# Fitting a minibinder to a putative Se/S carrier protein

The target is a putative Se/S carrier protein-like domain-containing protein from Bacillota, and the sequence used here may be one domain of it.

Target sequence: MREYIATFYNHFGAVRFERELRKMGAPARMMPVPRDLSSSCGTAVKFQREESDFSDFRDEHGEIEQIAEVLEKSYRVLWKSQS

The binder is a helical minibinder of 94 residues.

Starting sequence: NPVVSNSFVEAGIRLLGRYVRRGEPKSAFLELLLRIFEKLNLEQQLIVLEAALRILREELKIVTDPERREEIKFMISVVSDMREEVRAMIRRQQ

Computed backbone of the complex, before any changes:
């Protein structure tokens, strides 16, 4: 299992994404955005997943700002939405 | 001054209050909030958010369990930020 953090443009996105992850059976938890990531809102979702490919995720409301992989001492940003 | 005239809005607020008093986890509370919001315009969403904040703040006054208190504080911070986001959306429409 790999660990990831998603950030969002607003808190509705964070709540919605955590719910969708729970429906898929993925461990997920809302938390404050870590210091080493910048974000439009102060709430992030930390979650676990075996795959590192997120092409199957549907961001229907355009709410996800970025997804980063949690590494031992850092974050690796896997993608950011374009502004 | 919006008036809560929609029976759905009133029932939603009562159910949110029941969730808080029963000690439902934050994920269940926030999921219910989203379901209610799917039926509401921005002004109604603001009414619900303001009611939710009152409910959560009153509950915080009486809960002593540290873990539950932190969960309620987290819910307050999320709902408060959602309120500001909705207020900003309303201002853009004016």
């Amino acid at each position: 299992m790999r660990e990831y953090i998603a950030t969002f443009y607003n808190h509705f996105g964070a709540v919605r994404f955590e719910r969708e992850l729970r429906k898929m059976g993925a461990p997920a938890r809302m938390m404050p955005v870590p210091r080493d990531l910048s974000s439009s809102c102060g709430t992030a979702v930390k979650f676990q997943r075996e795959e590192s490919d997120f092409s199957d995720f549907r961001d229907e409301h355009g709410e996800i700002e970025q997804i980063a992989e949690v590494l031992e001492k850092s974050y690796r940003v896997l993608w950011k939405s374009q502004s | 001054n919006p008036v809560v005239s929609n029976s759905f809005v009133e029932a939603g607020i009562r159910l949110l209050g029941r969730y808080v008093r029963r000690g439902e986890p934050k994920s269940a509370f926030l999921e219910l909030l989203l379901r209610i919001f799917e039926k509401l315009n921005l002004e109604q969403q603001l009414i619900v958010l303001e009611a939710a904040l009152r409910i959560l703040r009153e509950e915080l006054k009486i809960v002593t369990d540290p873990e539950r208190r932190e969960e309620i504080k987290f819910m307050i911070s999320v709902v408060s930020d959602m309120r500001e986001e909705v207020r900003a959306m309303i201002r853009r429409q004016q």

The site on the target has a helical part (His11, Phe12, Val15, Arg16, Glu18, Arg19 and Arg22), preceded by Asn10 in a loop. Strands contribute Arg29, Met30, Met31, Pro32 and Thr43.

All structures and binding effects described here are computed predictions, and none has been measured. Each mutant carries one mutation in the binder and is compared with its parent, the best design up to that point.

## The binder's helices

Q: The starting design has no reliable placement on the target, so its contacts are unknown. What happens on changing isoleucine 47 to threonine, in binder helix 3?

A: Predicted binding is essentially unchanged, and the parent stays. The smaller, more polar side chain leaves the placement uncertain.

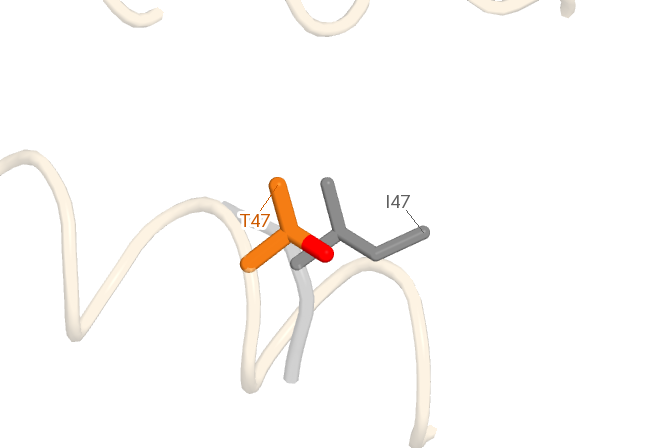
Isoleucine 47 to threonine, with the old side chain gray and the new one orange; target residues, blue in close-ups, are too distant to appear here. Only one of the repeated predictions is pictured each time, with dashes for its possible hydrogen bonds; some don't hold up in repeat predictions, and the text doesn't count them.

Q: Binder Phe74, in helix 4, also has no assignable partners. How does phenylalanine 74 to leucine fare?

A: It performs about like the parent in silico and is set aside. With neither design docked reliably, this says little about the ring's role in a formed interface.

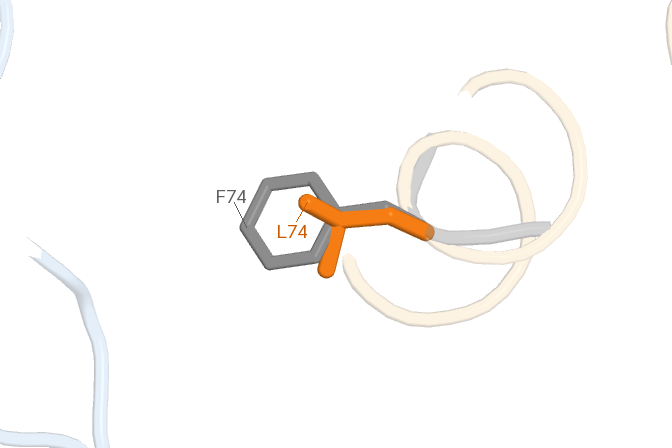
Phenylalanine 74 to leucine, with the old binder overlaid on the new pose and no target residue near enough to draw.

Q: What about glutamate 31 to leucine, which removes a charge of unknown role from binder helix 2?

A: The model shows no clear gain or loss, so the parent is retained. A hydrophobic side chain here is not enough to settle the binder on the target.

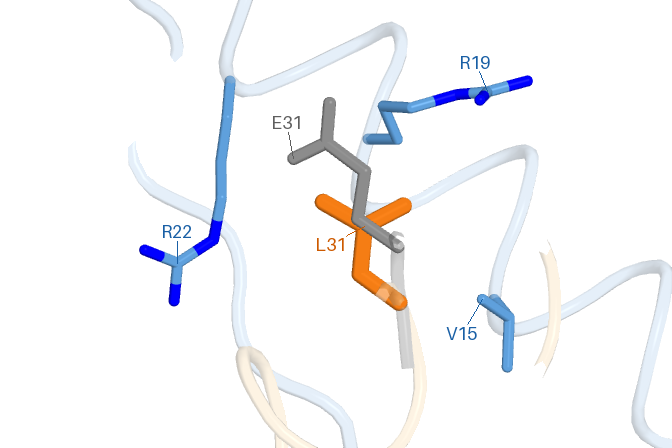
Glutamate 31 to leucine, with target Val15, Arg19 and Arg22.

Q: Binder Leu34 lies a turn further along, its contacts also undefined. What does leucine 34 to tryptophan do?

A: Predicted binding is reduced, and leucine stays. The indole ring may be too bulky, though there is no dependable pose to check this against.

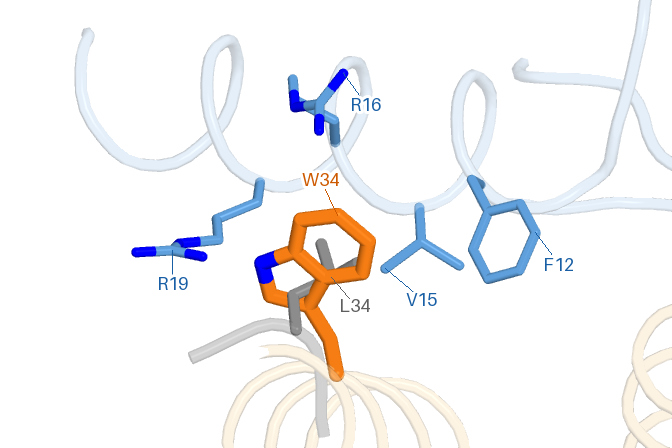
Leucine 34 to tryptophan, with target Phe12, Val15, Arg16 and Arg19.

Q: Binder Glu85, in helix 4, has no established contacts in this parent. What follows from glutamate 85 to proline?

A: Predicted binding is about the same, and the mutation is dropped. Proline usually disturbs a helix, but a parent without a settled interface may have little to lose here.

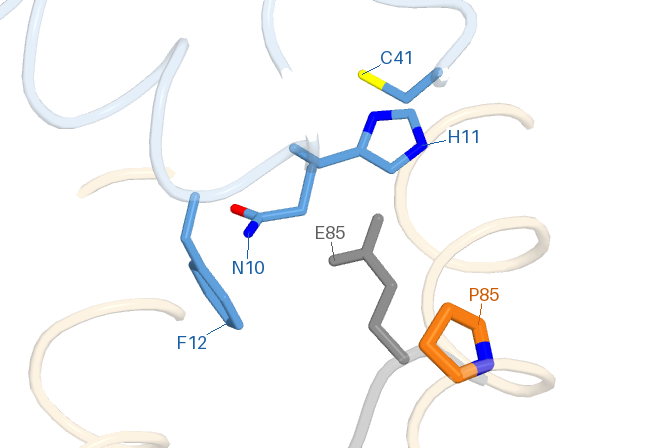
Glutamate 85 to proline, with target Asn10, His11, Phe12 and Cys41.

Q: Glutamate 59 to arginine reverses a charge in binder helix 3, again with no known partner. Does it matter?

A: Not noticeably, by the model. The docking remains unresolved and the parent stands.

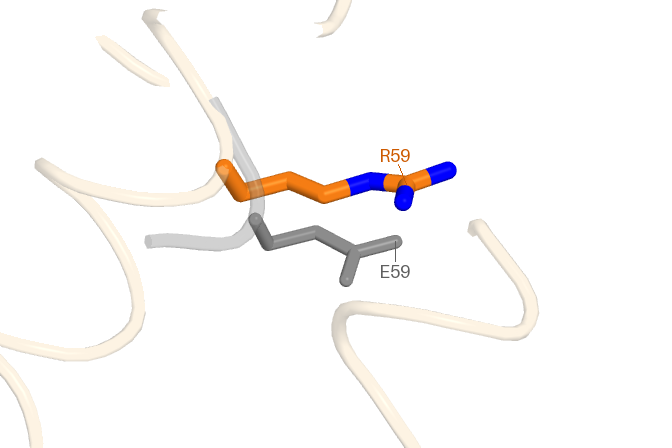
Glutamate 59 to arginine, with no target residue close enough to show.

Q: Valine 78 to serine puts a small polar group in binder helix 4, where the valine's contacts are unknown. How does it compare?

A: The mutant is roughly level with the parent in silico and is not kept. It too lacks a clear position on the target.

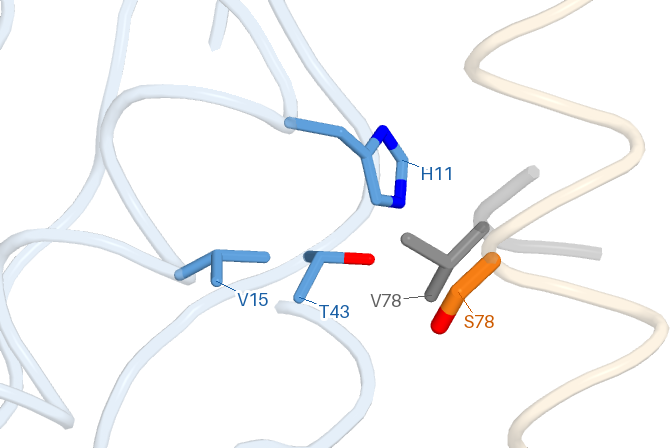
Valine 78 to serine, with target His11, Val15 and Thr43.

## Binder helix 2 and its surroundings

Q: Binder Leu30, in helix 2, cannot be matched to target residues in this parent. What is the effect of leucine 30 to lysine?

A: It is a predicted loss, and the parent stays. The mutant has no reliable pose either, so the idea that this position prefers a nonpolar side chain is only an inference.

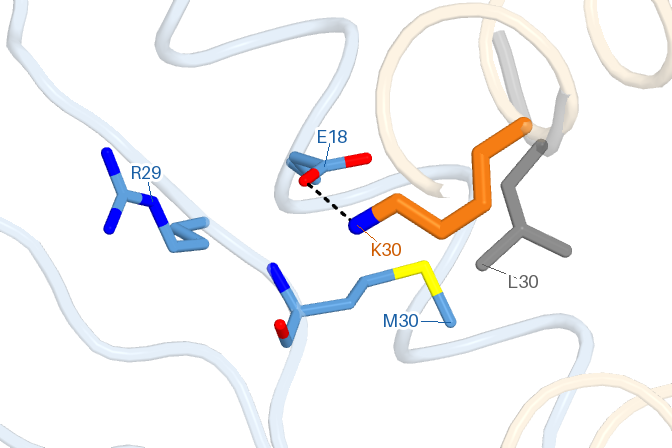
Leucine 30 to lysine, with the old binder overlaid on the new pose beside target Glu18, Arg29 and Met30.

Q: At the same position in the same parent, what is the effect of leucine 30 to phenylalanine?

A: It is a large predicted gain, and this mutant becomes the parent. The binder now has a well-defined pose, with its Phe30 resting against target Val15 and Met30. The broad, nonpolar ring probably bridges the target's helix and strand more fully than leucine can, on a patch poorly suited to lysine's charge.

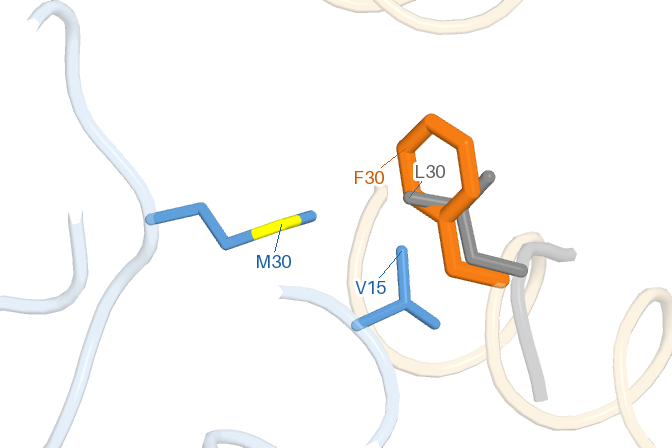
Leucine 30 to phenylalanine, with target Val15 and Met30.

Q: In this parent, binder Glu31 lies against target Arg19. What comes of glutamate 31 to alanine?

A: Predicted binding is improved, and the mutation is carried forward. Ala31 still touches target Arg19, while binder Ser27 gains a hydrogen bond to target Arg22 and binder Met89 meets target Phe12. Removing an acid beside an arginine may look costly, but the glutamate makes no salt bridge to it in the parent. A short, helix-friendly side chain may let the surfaces sit closer. The neutral result for leucine comes from an undocked parent, so the two are not directly comparable.

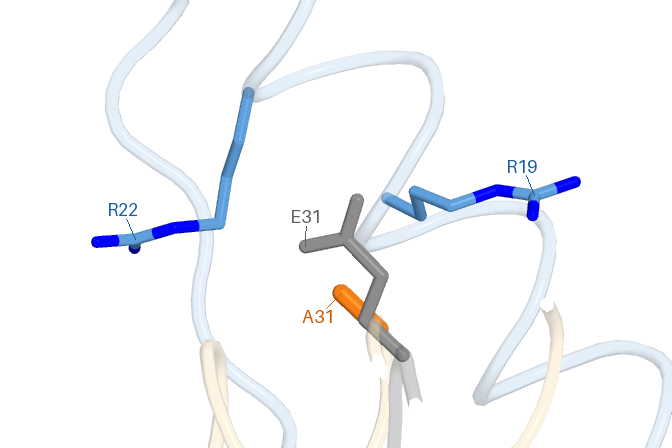
Glutamate 31 to alanine, with target Arg19 and Arg22.

Q: Binder Gln45, in helix 3, only grazes target Phe12. How does glutamine 45 to histidine fare?

A: Predicted binding is about unchanged, and the parent stays. His45 has no lasting contact with the target, and binder Met89 loses its contact with target Phe12. Neither interaction appears decisive.

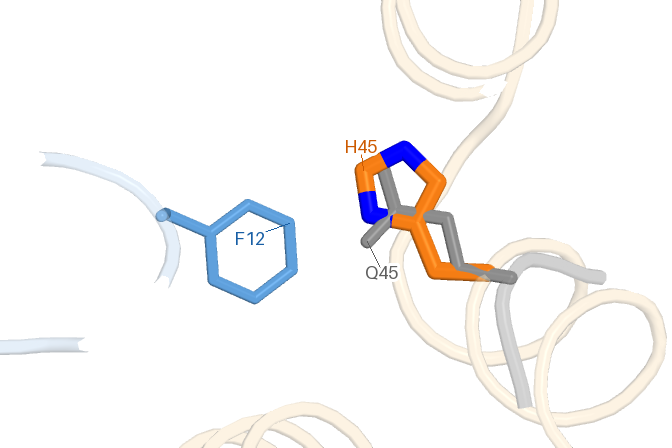
Glutamine 45 to histidine, with target Phe12.

Q: Binder Leu34 nestles among target Val15, Arg16 and Arg19. What does leucine 34 to proline do?

A: The mutant is far less likely to bind, by the model, and is discarded. Pro34 reaches target Val15 and Arg19 but no longer Arg16. The salt bridge from binder Glu38 to target Arg19 disappears, as does the hydrogen bond from binder Ser27 to target Arg22, and binder Arg35 comes near the like-charged target Arg19. Proline cannot donate a backbone hydrogen bond, so it probably distorts helix 2 and displaces its neighbors.

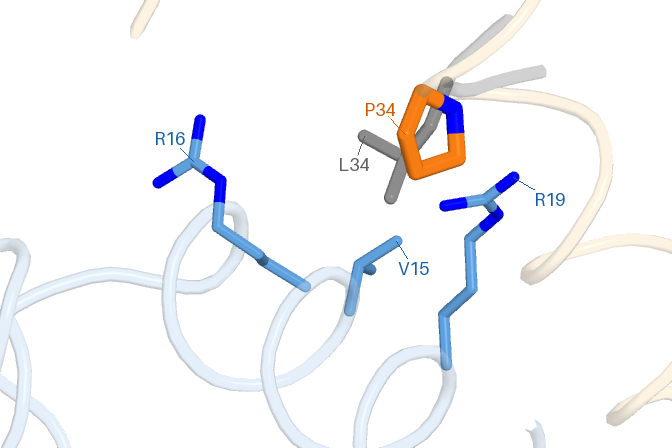
Leucine 34 to proline, with target Val15, Arg16 and Arg19.

## Binder helix 4

Q: Binder Glu85 touches target Asn10 and His11, hydrogen bonding to both the backbone and the side chain of that histidine. What follows from glutamate 85 to tryptophan?

A: A large predicted loss follows, so glutamate stays. Trp85 leans on target Phe12 without those hydrogen bonds, and binder Met89 loses that same ring. A carboxylate suits the exposed backbone NH groups at the start of a helix, and bulk apparently cannot replace it. Proline's neutral result here probably reflects a parent with no settled interface to break.

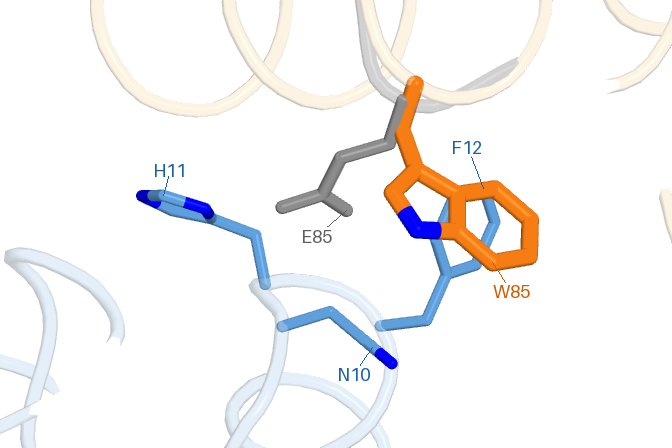
Glutamate 85 to tryptophan, with target Asn10, His11 and Phe12.

Q: Binder Phe74 covers the target strand at Met30, Met31 and Pro32. How does phenylalanine 74 to tyrosine compare?

A: It underperforms in silico and is not kept. Tyr74 preserves the packing and adds hydrogen bonds to target Thr43 and the backbone of target Met31, so the contacts do not explain the result. One possibility is that stripping water from the hydroxyl costs more than those bonds return.

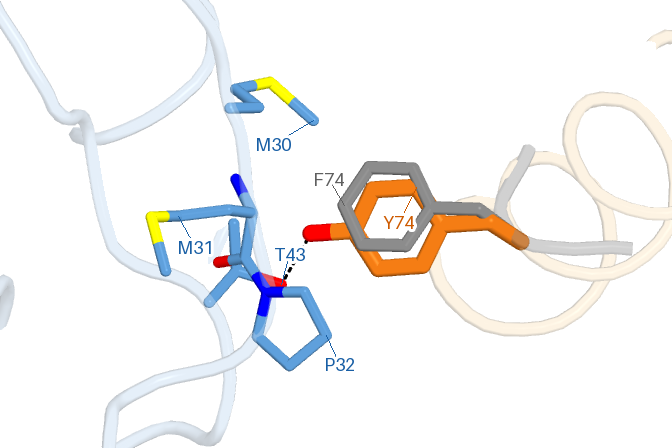
Phenylalanine 74 to tyrosine, with target Met30, Met31, Pro32 and Thr43.

Q: Binder Asp81 touches target His11 and hydrogen bonds to it. What happens on changing aspartate 81 to glycine?

A: Predicted binding is greatly improved, and this mutant becomes the parent. Gly81 hardly reaches target His11, but binder Met82 now settles against that histidine. Glycine is usually unfavorable within a helix, which suggests that the aspartate obstructs a closer fit worth more than its hydrogen bond.

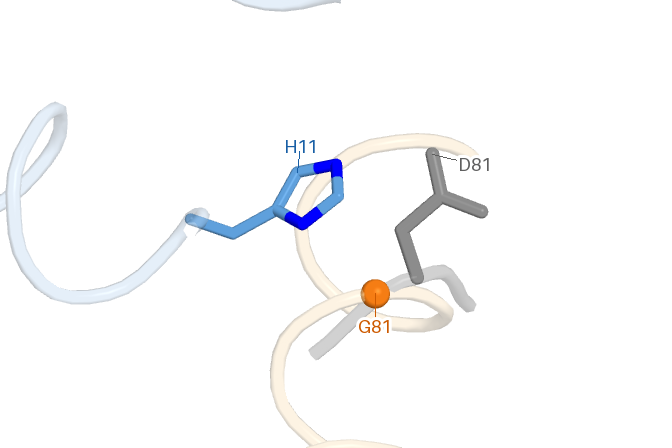
Aspartate 81 to glycine, with target His11.

Q: Binder Met82 sits against target His11, Phe12 and Val15. What comes of methionine 82 to glutamate?

A: Predicted binding is sharply reduced, and methionine stays. Glu82 keeps only target Phe12, which binder Leu33 now also touches. Binder Lys26 and Glu85 lose their hydrogen bonds to the backbone of target Met30 and His11 respectively, and binder Ser27 loses its bond to target Arg22. A charge in this largely nonpolar spot probably unsettles both contacting helices.

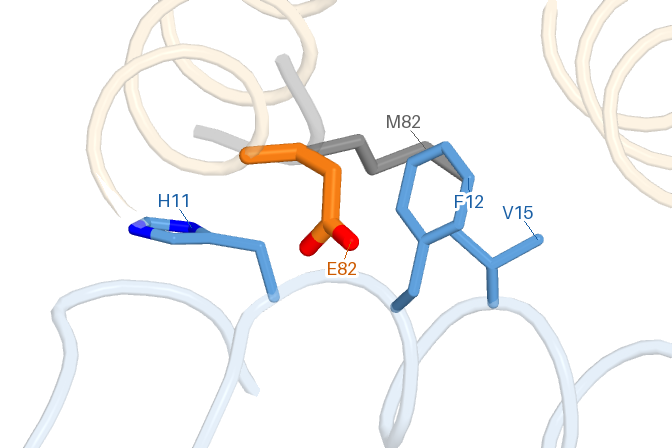
Methionine 82 to glutamate, with target His11, Phe12 and Val15.

## Along binder helix 2

Q: Binder Phe30 contacts target Val15 and Met30. With Ala31 and Gly81 in the binder, what does phenylalanine 30 to leucine do?

A: The mutant is less likely to bind, by the model, so phenylalanine stays. Leu30 touches the same residues, but binder Lys26 loses its hydrogen bond to the backbone of target Met30. Binder Met82 also parts from target Val15, and binder Met89 from target Phe12. The ring seems to hold the binder in a position that supports these other contacts.

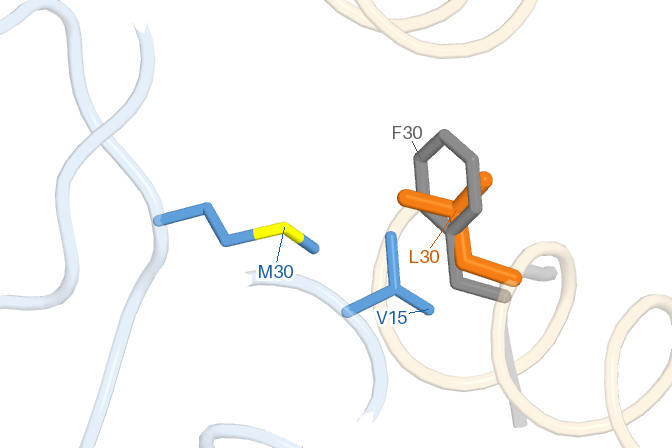
Phenylalanine 30 to leucine, with target Val15 and Met30.

Q: Binder Lys39 makes no consistent contact with the target. How does lysine 39 to proline fare?

A: It roughly matches the parent in silico and is not adopted. Pro39 also stays clear of the target. Binder Glu38 loses its salt bridge to target Arg19, and binder Met89 its contact with target Phe12, so both appear dispensable. Proline may be easier to accommodate here than at position 34, in the middle of the binding face.

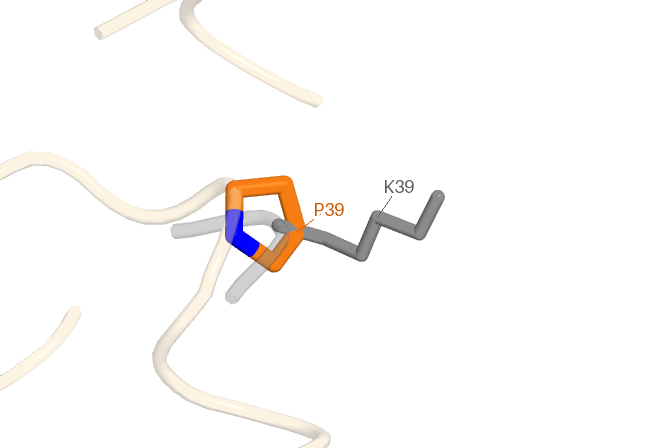
Lysine 39 to proline, with no target residue near enough to draw.

Q: Binder Arg35 just brushes target Arg19. What is the effect of arginine 35 to glutamate?

A: Predicted binding is about the same, and the parent stands. Glu35 likewise only skims target Arg19. Opposite charges probably offer little when the side chains scarcely meet.

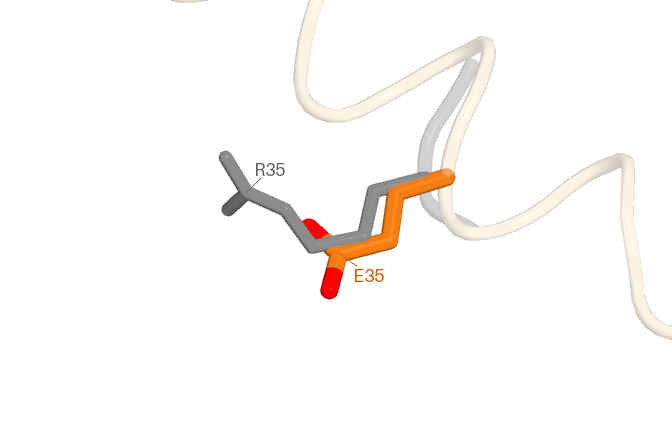
Arginine 35 to glutamate, with target Arg19.

## The whole interface

The best design overall carries leucine 30 to phenylalanine, glutamate 31 to alanine and aspartate 81 to glycine. It far outperforms the start in silico, and its interface is predicted with confidence.

Final sequence: NPVVSNSFVEAGIRLLGRYVRRGEPKSAFFALLLRIFEKLNLEQQLIVLEAALRILREELKIVTDPERREEIKFMISVVSGMREEVRAMIRRQQ

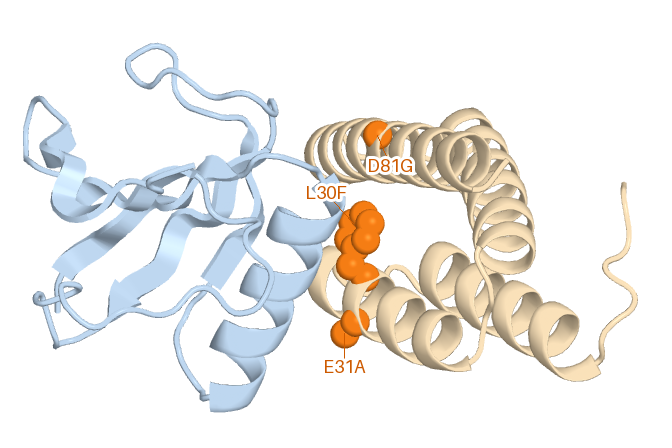
The final complex, with the target pale blue, the binder pale orange and the side chains that differ from the start as orange spheres.

The predictions favor a nonpolar center supplied by binder helices 2 and 4. Binder position 30 does best with phenylalanine, spanning target Val15 and Met30. Position 34 suits leucine, against target Val15, Arg16 and Arg19, and position 82 suits methionine, against target His11, Phe12 and Val15. On the target strand, binder position 74 prefers phenylalanine to tyrosine. Binder Phe37, Val86 and Met89 gather around target Phe12, though no mutant tests them directly.

Among polar contacts, the predictions most clearly favor binder Glu85, which in the final model hydrogen bonds to the backbone of target His11 and Phe12 and to the histidine's side chain. Binder Lys26, Ser27 and Glu38 add links to the target's Met30 backbone, Arg22 and Arg19 respectively. Small residues are favored at binder positions 31 and 81, probably because they leave room for close packing.

The model disfavors lysine at binder position 30, glutamate at 82, proline or tryptophan at 34, and tryptophan at 85. It also gives no automatic reward for an extra hydrogen bond or a complementary charge at the rim, so a polar group is best judged by whether the nonpolar surfaces around it still fit.